The target was an anti-sigma factor antagonist.

Target sequence: MSMKVQTRLVDGVTILDLSGRITLGEGSVTIRDAVRDVLAKGSKKILLNLAEITYIDSSGIGELVSAFTTVKNAGGELKLLNLTKKVHDLLQITKLYTVFDVKDDEASAISSFSK

Starting binder sequence: SSRAERRVLRKARRVLRRGLRRRRRARRRGEPNEAEIGRRAARETIRILKRNGLSEEVVARLLRRLIREFPGLAKYLAEARAEAAAEEAEEEEQ

Here is the predicted structure of the unmutated complex.
Amino acid sequence: MSMKVQTRLVDGVTILDLSGRITLGEGSVTIRDAVRDVLAKGSKKILLNLAEITYIDSSGIGELVSAFTTVKNAGGELKLLNLTKKVHDLLQITKLYTVFDVKDDEASAISSFSK
Amino acid sequence: SSRAERRVLRKARRVLRRGLRRRRRARRRGEPNEAEIGRRAARETIRILKRNGLSEEVVARLLRRLIREFPGLAKYLAEARAEAAAEEAEEEEQ
């Protein structure tokens, strides 16, 4: 039941394929560490693939926003891909959806990053 | 209105700046409460945004701006907003 992260590099964009639950503790720490690692390696174009995220709590919402601000402050871009209905509805209810650039197609998401 | 938004934003900024100063002091002193200070400042900020007659659209816009202005408190602001939304949903069911 732990959260898992797989990393891909496509056309200069680092894609983090996330699966499981983004909750207080393990899930939140895993995302934070993965994003910090990508930035430390010099990649500043980060796409979070959320297609396999089945649940998120308030701490997880906080961690997504933290990831966004961390990347932006490093001069990079972070985008979300493939929100599940659960995640989408929670971002809408909290009015935090507009904080993010949300995509629903991997190819178009990759091409939307700055050169 | 634009005047009400500016007043609310000034109040929210004061709370968040105080929260950052208190977090920095706690950090220098090695105190373990840095996260709780951030959460408290964020919760107070959410209350300010919601208790001044602003529409939900305006609240969302101001929150987005505050998240961008205060990256060190951004996760606590988002967490506090999500907590408040959950509490509102529970109250409507009762």
């Amino acid at each position: 039941m732990s959260m898992k992260v797989q990393t891909r590099l496509v056309d200069g964009v680092t894609i983090l394929d996330l699966s499981g639950r983004i909750t207080l503790g393990e899930g939140s720490v895993t995302i934070r560490d993965a994003v910090r690692d990508v930035l430390a390696k010099g990649s500043k174009k980060i796409l979070l693939n959320l297609a396999e995220i089945t649940y998120i709590d308030s701490s997880g919402i906080g961690e997504l926003v933290s990831a966004f601000t961390t990347v932006k402050n490093a001069g990079g871009e972070l985008k979300l891909l493939n929100l599940t209905k659960k995640v989408h509805d929670l971002l809408q209810i909290t009015k935090l959806y507009t904080v993010f650039d949300v995509k629903d197609d991997e190819a178009s998401a990759i091409s939307s990053f700055s050169k | 209105s634009s005047r009400a938004e500016r007043r609310v934003l000034r109040k929210a900024r004061r709370v968040l700046r105080r929260g950052l100063r208190r977090r920095r002091r706690a950090r220098r002193r090695g105190e373990p409460n840095e996260a709780e200070i951030g959460r408290r400042a964020a919760r107070e900020t959410i209350r300010i945004l919601k208790r001044n007659g602003l529409s939900e659209e305006v609240v969302a816009r101001l929150l987005r701006r505050l998240i961008r202005e205060f990256p060190g408190l951004a996760k606590y602001l988002a967490e506090a907003r999500a907590e408040a939304a959950a509490e509102e949903a529970e109250e409507e069911e009762q």

All structures and binding effects described here were computed, and would need experiments to confirm them.

Round 1 tried changing binder glutamate 79 to arginine, and predicted binding held steady. Glu79, in the binder's fourth helix, lay against target Ser58, while the arginine reached both Ser58 and Ser59. Reversing the charge beside these small, neutral, polar residues made little difference, which suggested that the site did not require an acid. The starting design was retained.

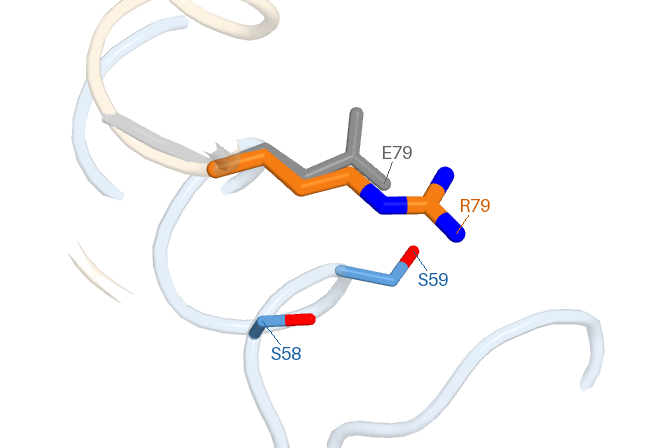
Binder glutamate 79 to arginine is shown with target Ser58 and Ser59, the old side chain in gray, the new one in orange and target residues in blue. The close-ups each come from a single predicted structure, whose polar contacts are dashed; a bond that most other predictions lack is treated as absent in the text.

In round 2, the variant with binder alanine 74 changed to methionine was modelled to bind far less favorably than the starting design. Ala74, in the fourth helix, had rested against target Thr69, but with methionine the binder could not be placed reliably on the target. Alanine's methyl group probably occupied a space too tight for a long side chain. The edit was dropped.

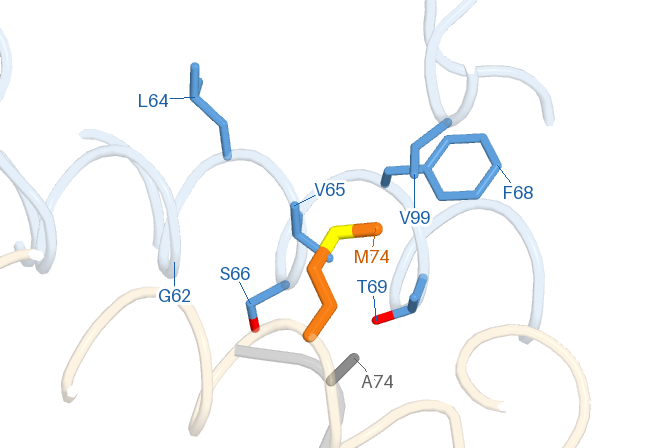
Binder alanine 74 to methionine is overlaid on the earlier design's pose, near target Val65, Phe68 and Thr69.

Round 3 combined binder alanine 60 to glutamate with alanine 82 to glycine, which weakened the predicted association relative to the starting design. In the third helix, Glu60 kept alanine's contact with target Lys95 and added a hydrogen bond to target Thr98. In the fourth, Ala82 had sat against target Ser58, whereas glycine only grazed Ser58 and Thr94. Glycine removes packing surface and tends to destabilize helices, which may have outweighed the new bond, although the two effects were not separated. Neither edit was kept.

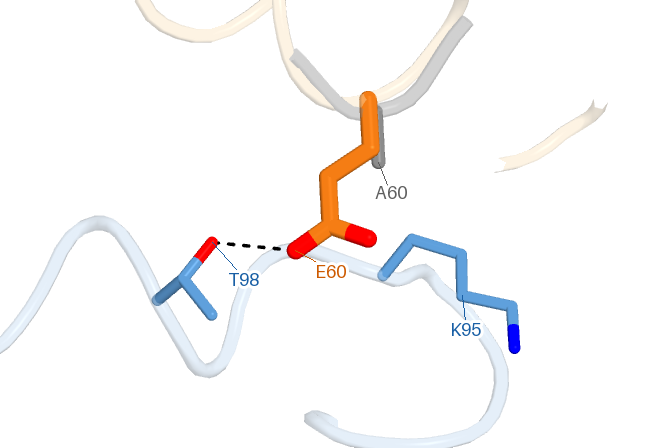
Binder alanine 60 to glutamate is shown with target Lys95 and Thr98.

In round 4, the binder edit glutamate 79 to aspartate greatly reduced predicted affinity. Glutamate had contacted target Ser58, but the variant had no dependable bound arrangement. Aspartate carries the same charge on a shorter side chain and is less suited to helices, so reach or helix stability may have been responsible. Glu79 stayed.

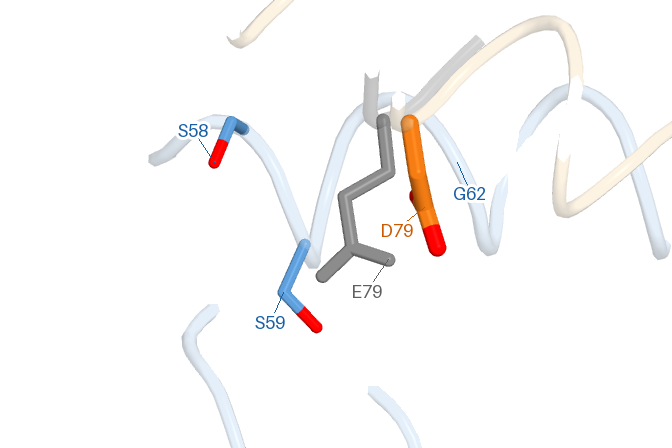
Binder glutamate 79 to aspartate is shown with target Ser58, Ser59 and Gly62.

Round 5 tried binder arginine 64 to histidine, and binding stayed about level in the model. Arg64, in the third helix, leaned on target Val99. Histidine preserved that contact and formed a hydrogen bond to the backbone of target Lys95. An interface hydrogen bond replaces bonds to water, which could explain why this one brought no clear benefit. The edit was not carried forward.

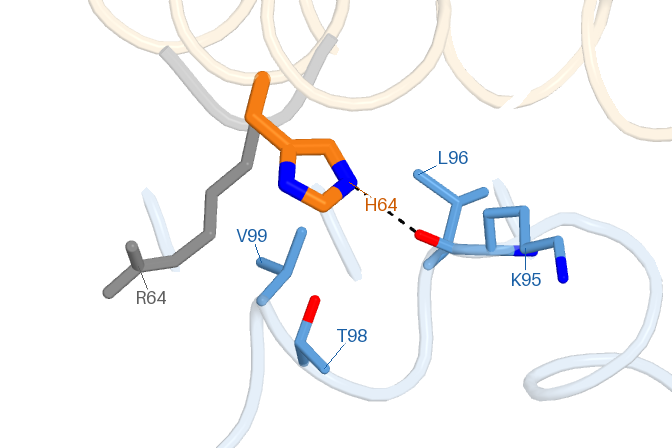
Binder arginine 64 to histidine is shown with target Lys95, Leu96, Thr98 and Val99.

In round 6, the variant carrying binder alanine 86 to leucine was predicted to bind more favorably than the starting design. Ala86, in the fourth helix, had made no consistent contact with the target, whereas leucine reached target Leu90. The longer side chain apparently extended the interface by bringing two hydrophobic surfaces together and shielding them from water. This variant became the best design so far.

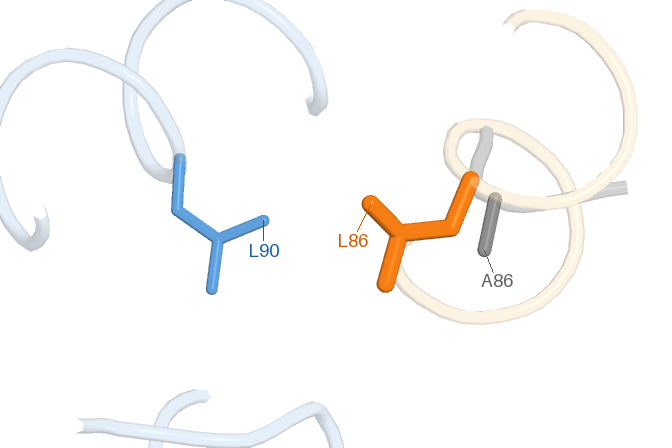
Binder alanine 86 to leucine is shown with target Leu90.

Relative to that design, changing binder glutamate 79 to tyrosine in round 7 weakened the computed association. Both side chains lay against target Ser58 and Ser59, and binder Arg81 gained a contact with target Lys95, so the contacts did not account for the decline. A bulky, rigid ring may have suited this polar patch less well than a flexible chain. The edit was discarded.

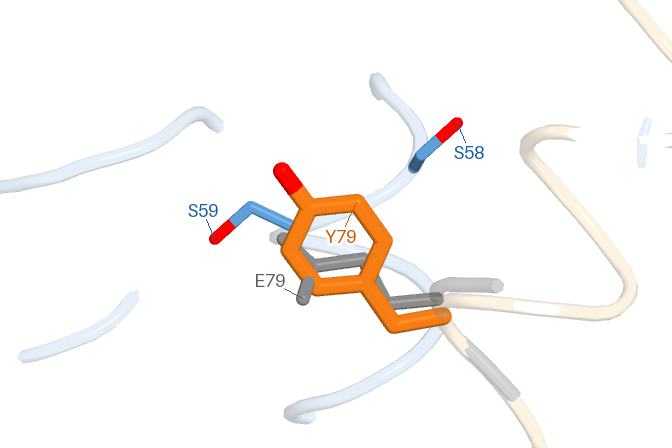
Binder glutamate 79 to tyrosine is shown with target Ser58 and Ser59.

In round 8, the binder edit arginine 64 to isoleucine enhanced predicted affinity. In the best design so far, Arg64 had touched target Thr98 and Val99 and formed a hydrogen bond to Thr98. Isoleucine kept only the Val99 contact. A compact hydrocarbon side chain probably matched the valine better than a long, charged one did, even at the cost of a hydrogen bond. Ile64 was carried forward with Leu86.

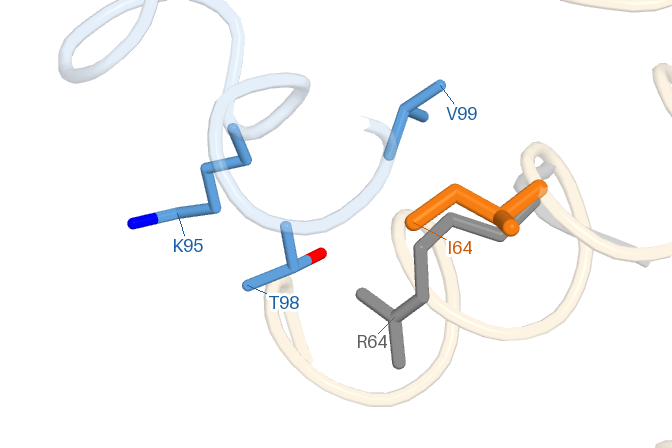
Binder arginine 64 to isoleucine is shown with target Lys95, Thr98 and Val99.

Round 9 tried binder glutamate 79 to glutamine, and modelled binding was essentially unchanged. Glutamine, which has nearly the same shape without the charge, met target Ser58 and Ser59 just as glutamate had. Together with the earlier edits here, this suggested that a fairly long, flexible, polar side chain mattered more than its charge. Glu79 was retained.

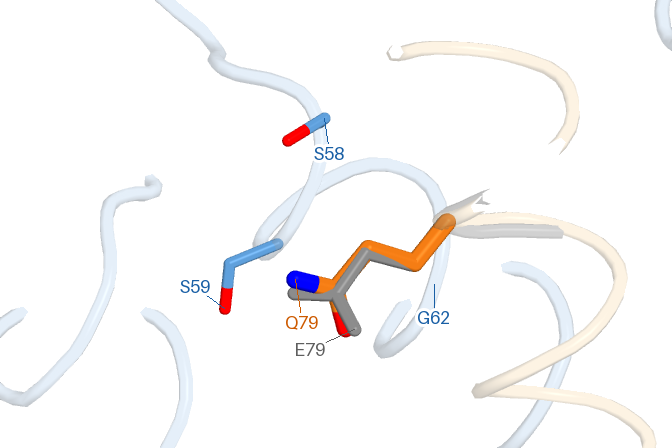
Binder glutamate 79 to glutamine is shown with target Ser58, Ser59 and Gly62.

In round 10, the variant with binder isoleucine 64 changed to threonine was computed to bind less favorably than the best design so far. Threonine still touched target Val99, and binder Arg81 and Ala82 gained contacts with target Lys95 and Thr94, respectively. Threonine is branched like isoleucine but is smaller and bears a hydroxyl, so the result supported the inference that hydrophobic surface counted opposite Val99. Ile64 remained.

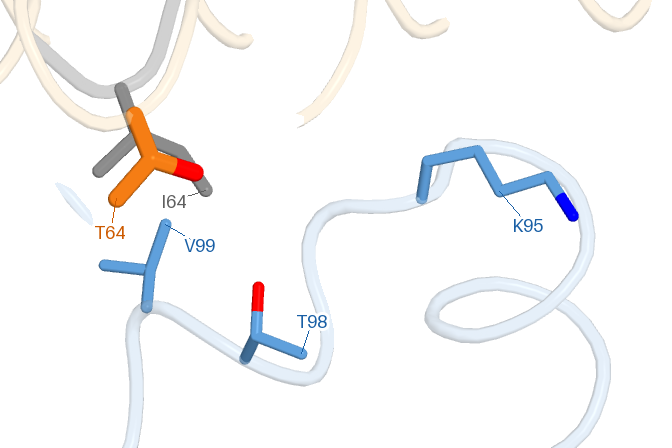
Binder isoleucine 64 to threonine is shown with target Lys95, Thr98 and Val99.

Round 11 paired binder alanine 78 to methionine with arginine 81 to serine, which sharply weakened the predicted association relative to the best design so far. Both positions lay in the fourth helix. Ala78 had sat against target Val65, while Arg81 had contacted target Thr94 and Leu96 and formed a hydrogen bond to the Thr94 backbone. The variant yielded no trustworthy complex. Methionine may have crowded a close fit, and serine was probably too short to replace arginine, but neither edit was tested alone. Both were dropped.

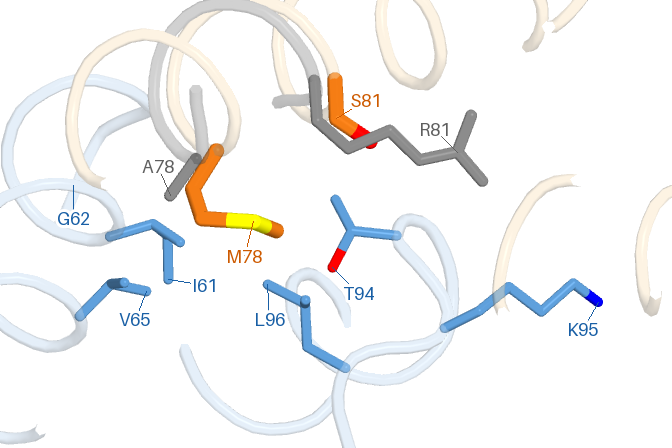
Binder alanine 78 to methionine and arginine 81 to serine are shown with target residues including Ile61, Val65, Thr94 and Leu96.

In round 12, the binder edit leucine 86 to glutamate greatly reduced expected affinity. Leucine had rested on target Leu90, and with glutamate the binder's placement became uncertain. Burying a carboxylate against a hydrocarbon side chain is costly, which would fit both this loss and the earlier advantage of leucine over alanine. Leu86 was kept.

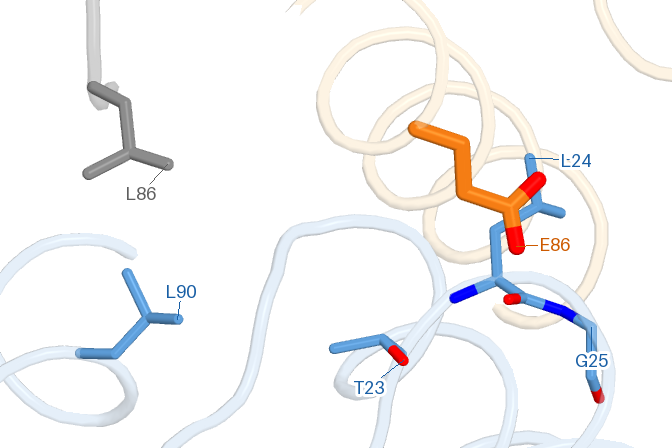
Binder leucine 86 to glutamate is overlaid on the earlier design's pose, near target Thr23, Leu24, Gly25 and Leu90.

Round 13 tried binder isoleucine 67 to methionine together with arginine 81 to leucine, and predicted binding dropped steeply. In the third helix, Met67 kept isoleucine's contact with target Val65 and also reached Thr69. Leu81 still touched target Leu96 but lost both the packing and the backbone hydrogen bond at target Thr94. Elsewhere, binder Arg68 gained a hydrogen bond to target Asn73, while binder Ala60, Ala74 and Lys75 lost their respective contacts with target Lys95, Thr69 and Ser66. These scattered changes suggested that the binder had shifted. Loss of an anchor at Arg81 was a plausible cause, although Met67 could have contributed. Neither edit was retained.

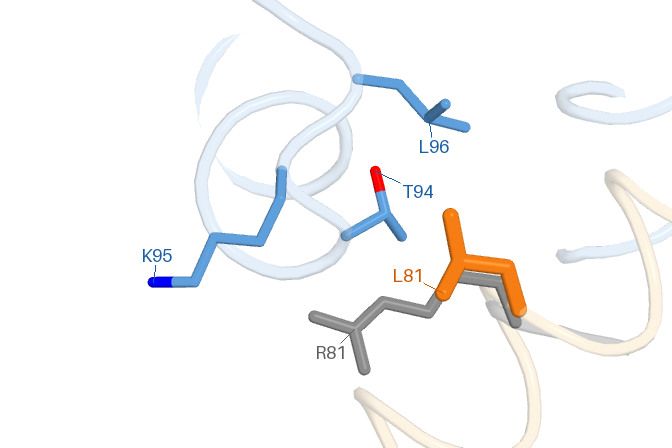
Binder arginine 81 to leucine is shown with target Thr94, Lys95 and Leu96.

In round 14, the variant carrying binder alanine 74 to isoleucine was modelled to bind far less favorably than the best design so far. Alanine had fitted against target Thr69, whereas isoleucine left the binding geometry unresolved. Two larger hydrophobic residues, one flexible and one branched, had now behaved alike here, pointing to a lack of room. Ala74 stayed.

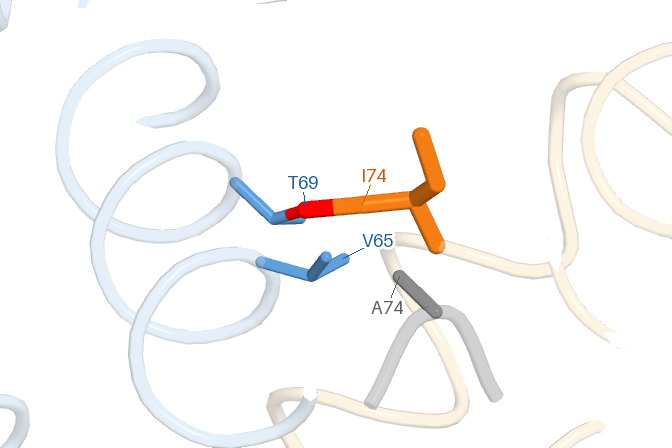
Binder alanine 74 to isoleucine is shown with target Val65 and Thr69.

Round 15 combined binder lysine 75 to arginine with alanine 82 to valine, which strengthened the computed association relative to the best design so far. Lys75, in the fourth helix, had lain against target Gly62 and Ser66. Arginine kept those contacts and added a salt bridge to target Glu63 and a hydrogen bond to Ser66, although it also approached the like charge of target Arg32. Val82 preserved alanine's contacts with target Ser58 and Ile61 and extended to Thr94. Binder Ala74, Arg81 and Ala85 lost contacts with target Thr69, Leu96 and Thr94, respectively.

Arginine's broad guanidinium group can engage neighboring polar partners at once, and valine offers more hydrophobic surface than alanine, so either edit or both could have produced the gain. Both joined Ile64 and Leu86 in the best design so far.

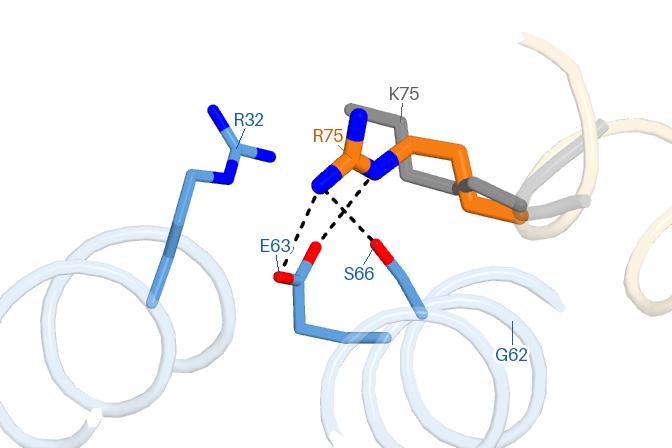
Binder lysine 75 to arginine is shown with target Arg32, Gly62, Glu63 and Ser66.

In round 16, the binder edit glutamate 79 to glutamine, repeated in this new background, was about neutral for predicted affinity. Contacts with target Ser58 and Ser59 persisted, and binder Glu83 gained a hydrogen bond to Ser58 without evident benefit. The charge at position 79 again appeared dispensable, and the design was left as it was.

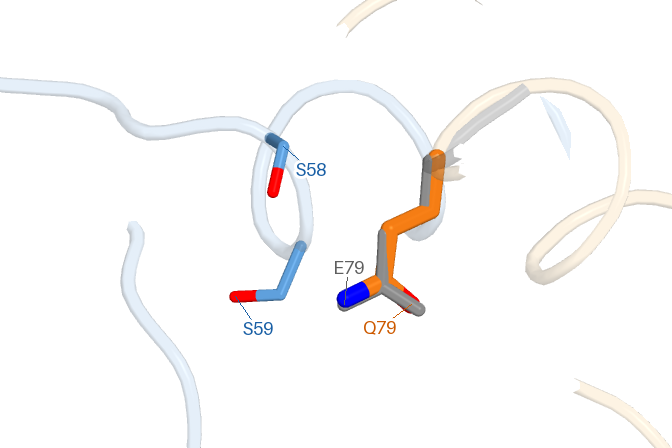
Binder glutamate 79 to glutamine is shown with target Ser58 and Ser59.

Round 17 tried binder glutamate 57 to leucine with alanine 78 to glutamine, and binding fell sharply in the model. Glu57, in the third helix, had formed a salt bridge with target Lys95, and Ala78 had contacted target Val65. No reliable bound structure emerged for the variant. Leucine could not supply the salt bridge, and glutamine would have put a larger, polar group against a hydrophobic residue. Either might have explained the loss, and both edits were discarded.

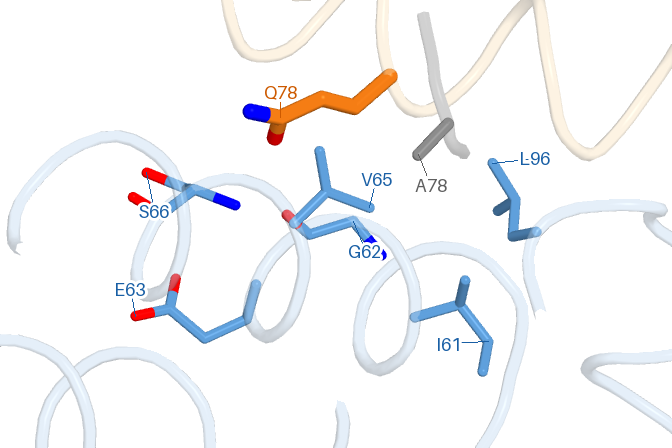
Binder alanine 78 to glutamine is shown with target residues including Ile61, Gly62, Val65 and Leu96.

In round 18, the variant combining binder arginine 75 to alanine with leucine 86 to phenylalanine was predicted to bind less favorably than the best design so far. Ala75 touched only target Gly62, avoiding the like charge of target Arg32 but giving up the salt bridge to Glu63 and the packing and hydrogen bond at Ser66. Phe86 settled against target Leu90, which Leu86 had only brushed in this background. The lost polar interactions were a plausible cause, but the effect of phenylalanine alone remained unknown. Neither edit was kept.

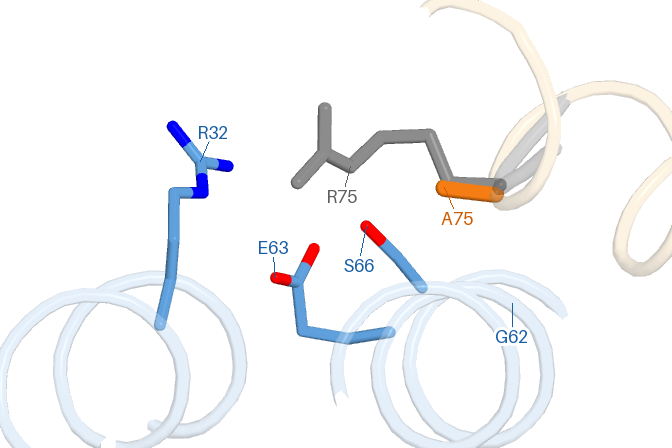
Binder arginine 75 to alanine is shown with target Arg32, Gly62, Glu63 and Ser66.

The best design overall came from round 15 and carried four edits: arginine 64 to isoleucine, lysine 75 to arginine, alanine 82 to valine and alanine 86 to leucine. It was predicted to bind far better than the starting design, and its interface was modelled with confidence.

Final binder sequence: SSRAERRVLRKARRVLRRGLRRRRRARRRGEPNEAEIGRRAARETIRILKRNGLSEEVVARLLIRLIREFPGLARYLAEARVEAALEEAEEEEQ

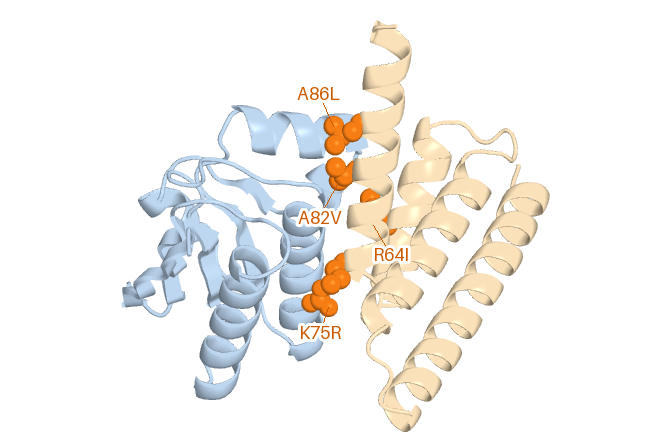
The whole final complex is shown with the target in pale blue, the binder in pale orange and the side chains that differ from the start as orange spheres.

Overall, the predictions favored a binder whose third and fourth helices met the target's hydrophobic residues with nonpolar side chains of suitable size. Binder Ile64 faced target Val99, and binder Ile67 and Ala78 shared target Val65. Leucine was favored at binder position 86, near target Leu90, although that contact was slight in the final design. Binder Val82, against target Ser58, Ile61 and Thr94, was favored jointly with binder Arg75, which engaged target Glu63 and Ser66. The preferred design also kept the salt bridge from binder Glu57 to target Lys95 and the hydrogen bond from binder Arg81 to the target Thr94 backbone, though these positions were changed only in paired edits. Binder position 79 accepted glutamate, glutamine or arginine, all flexible and polar.

The predictions disfavored larger side chains at binder position 74, aspartate or tyrosine at 79, threonine in place of isoleucine at 64, and an acid at 86. With less certainty, because the edits came in pairs, they also argued against enlarging binder Ala78, replacing Arg81, shortening Arg75 or placing glycine at 82. Added contacts alone did not reliably improve predicted binding, which appeared to depend more on matching each side chain's size and polarity to the target surface opposite it.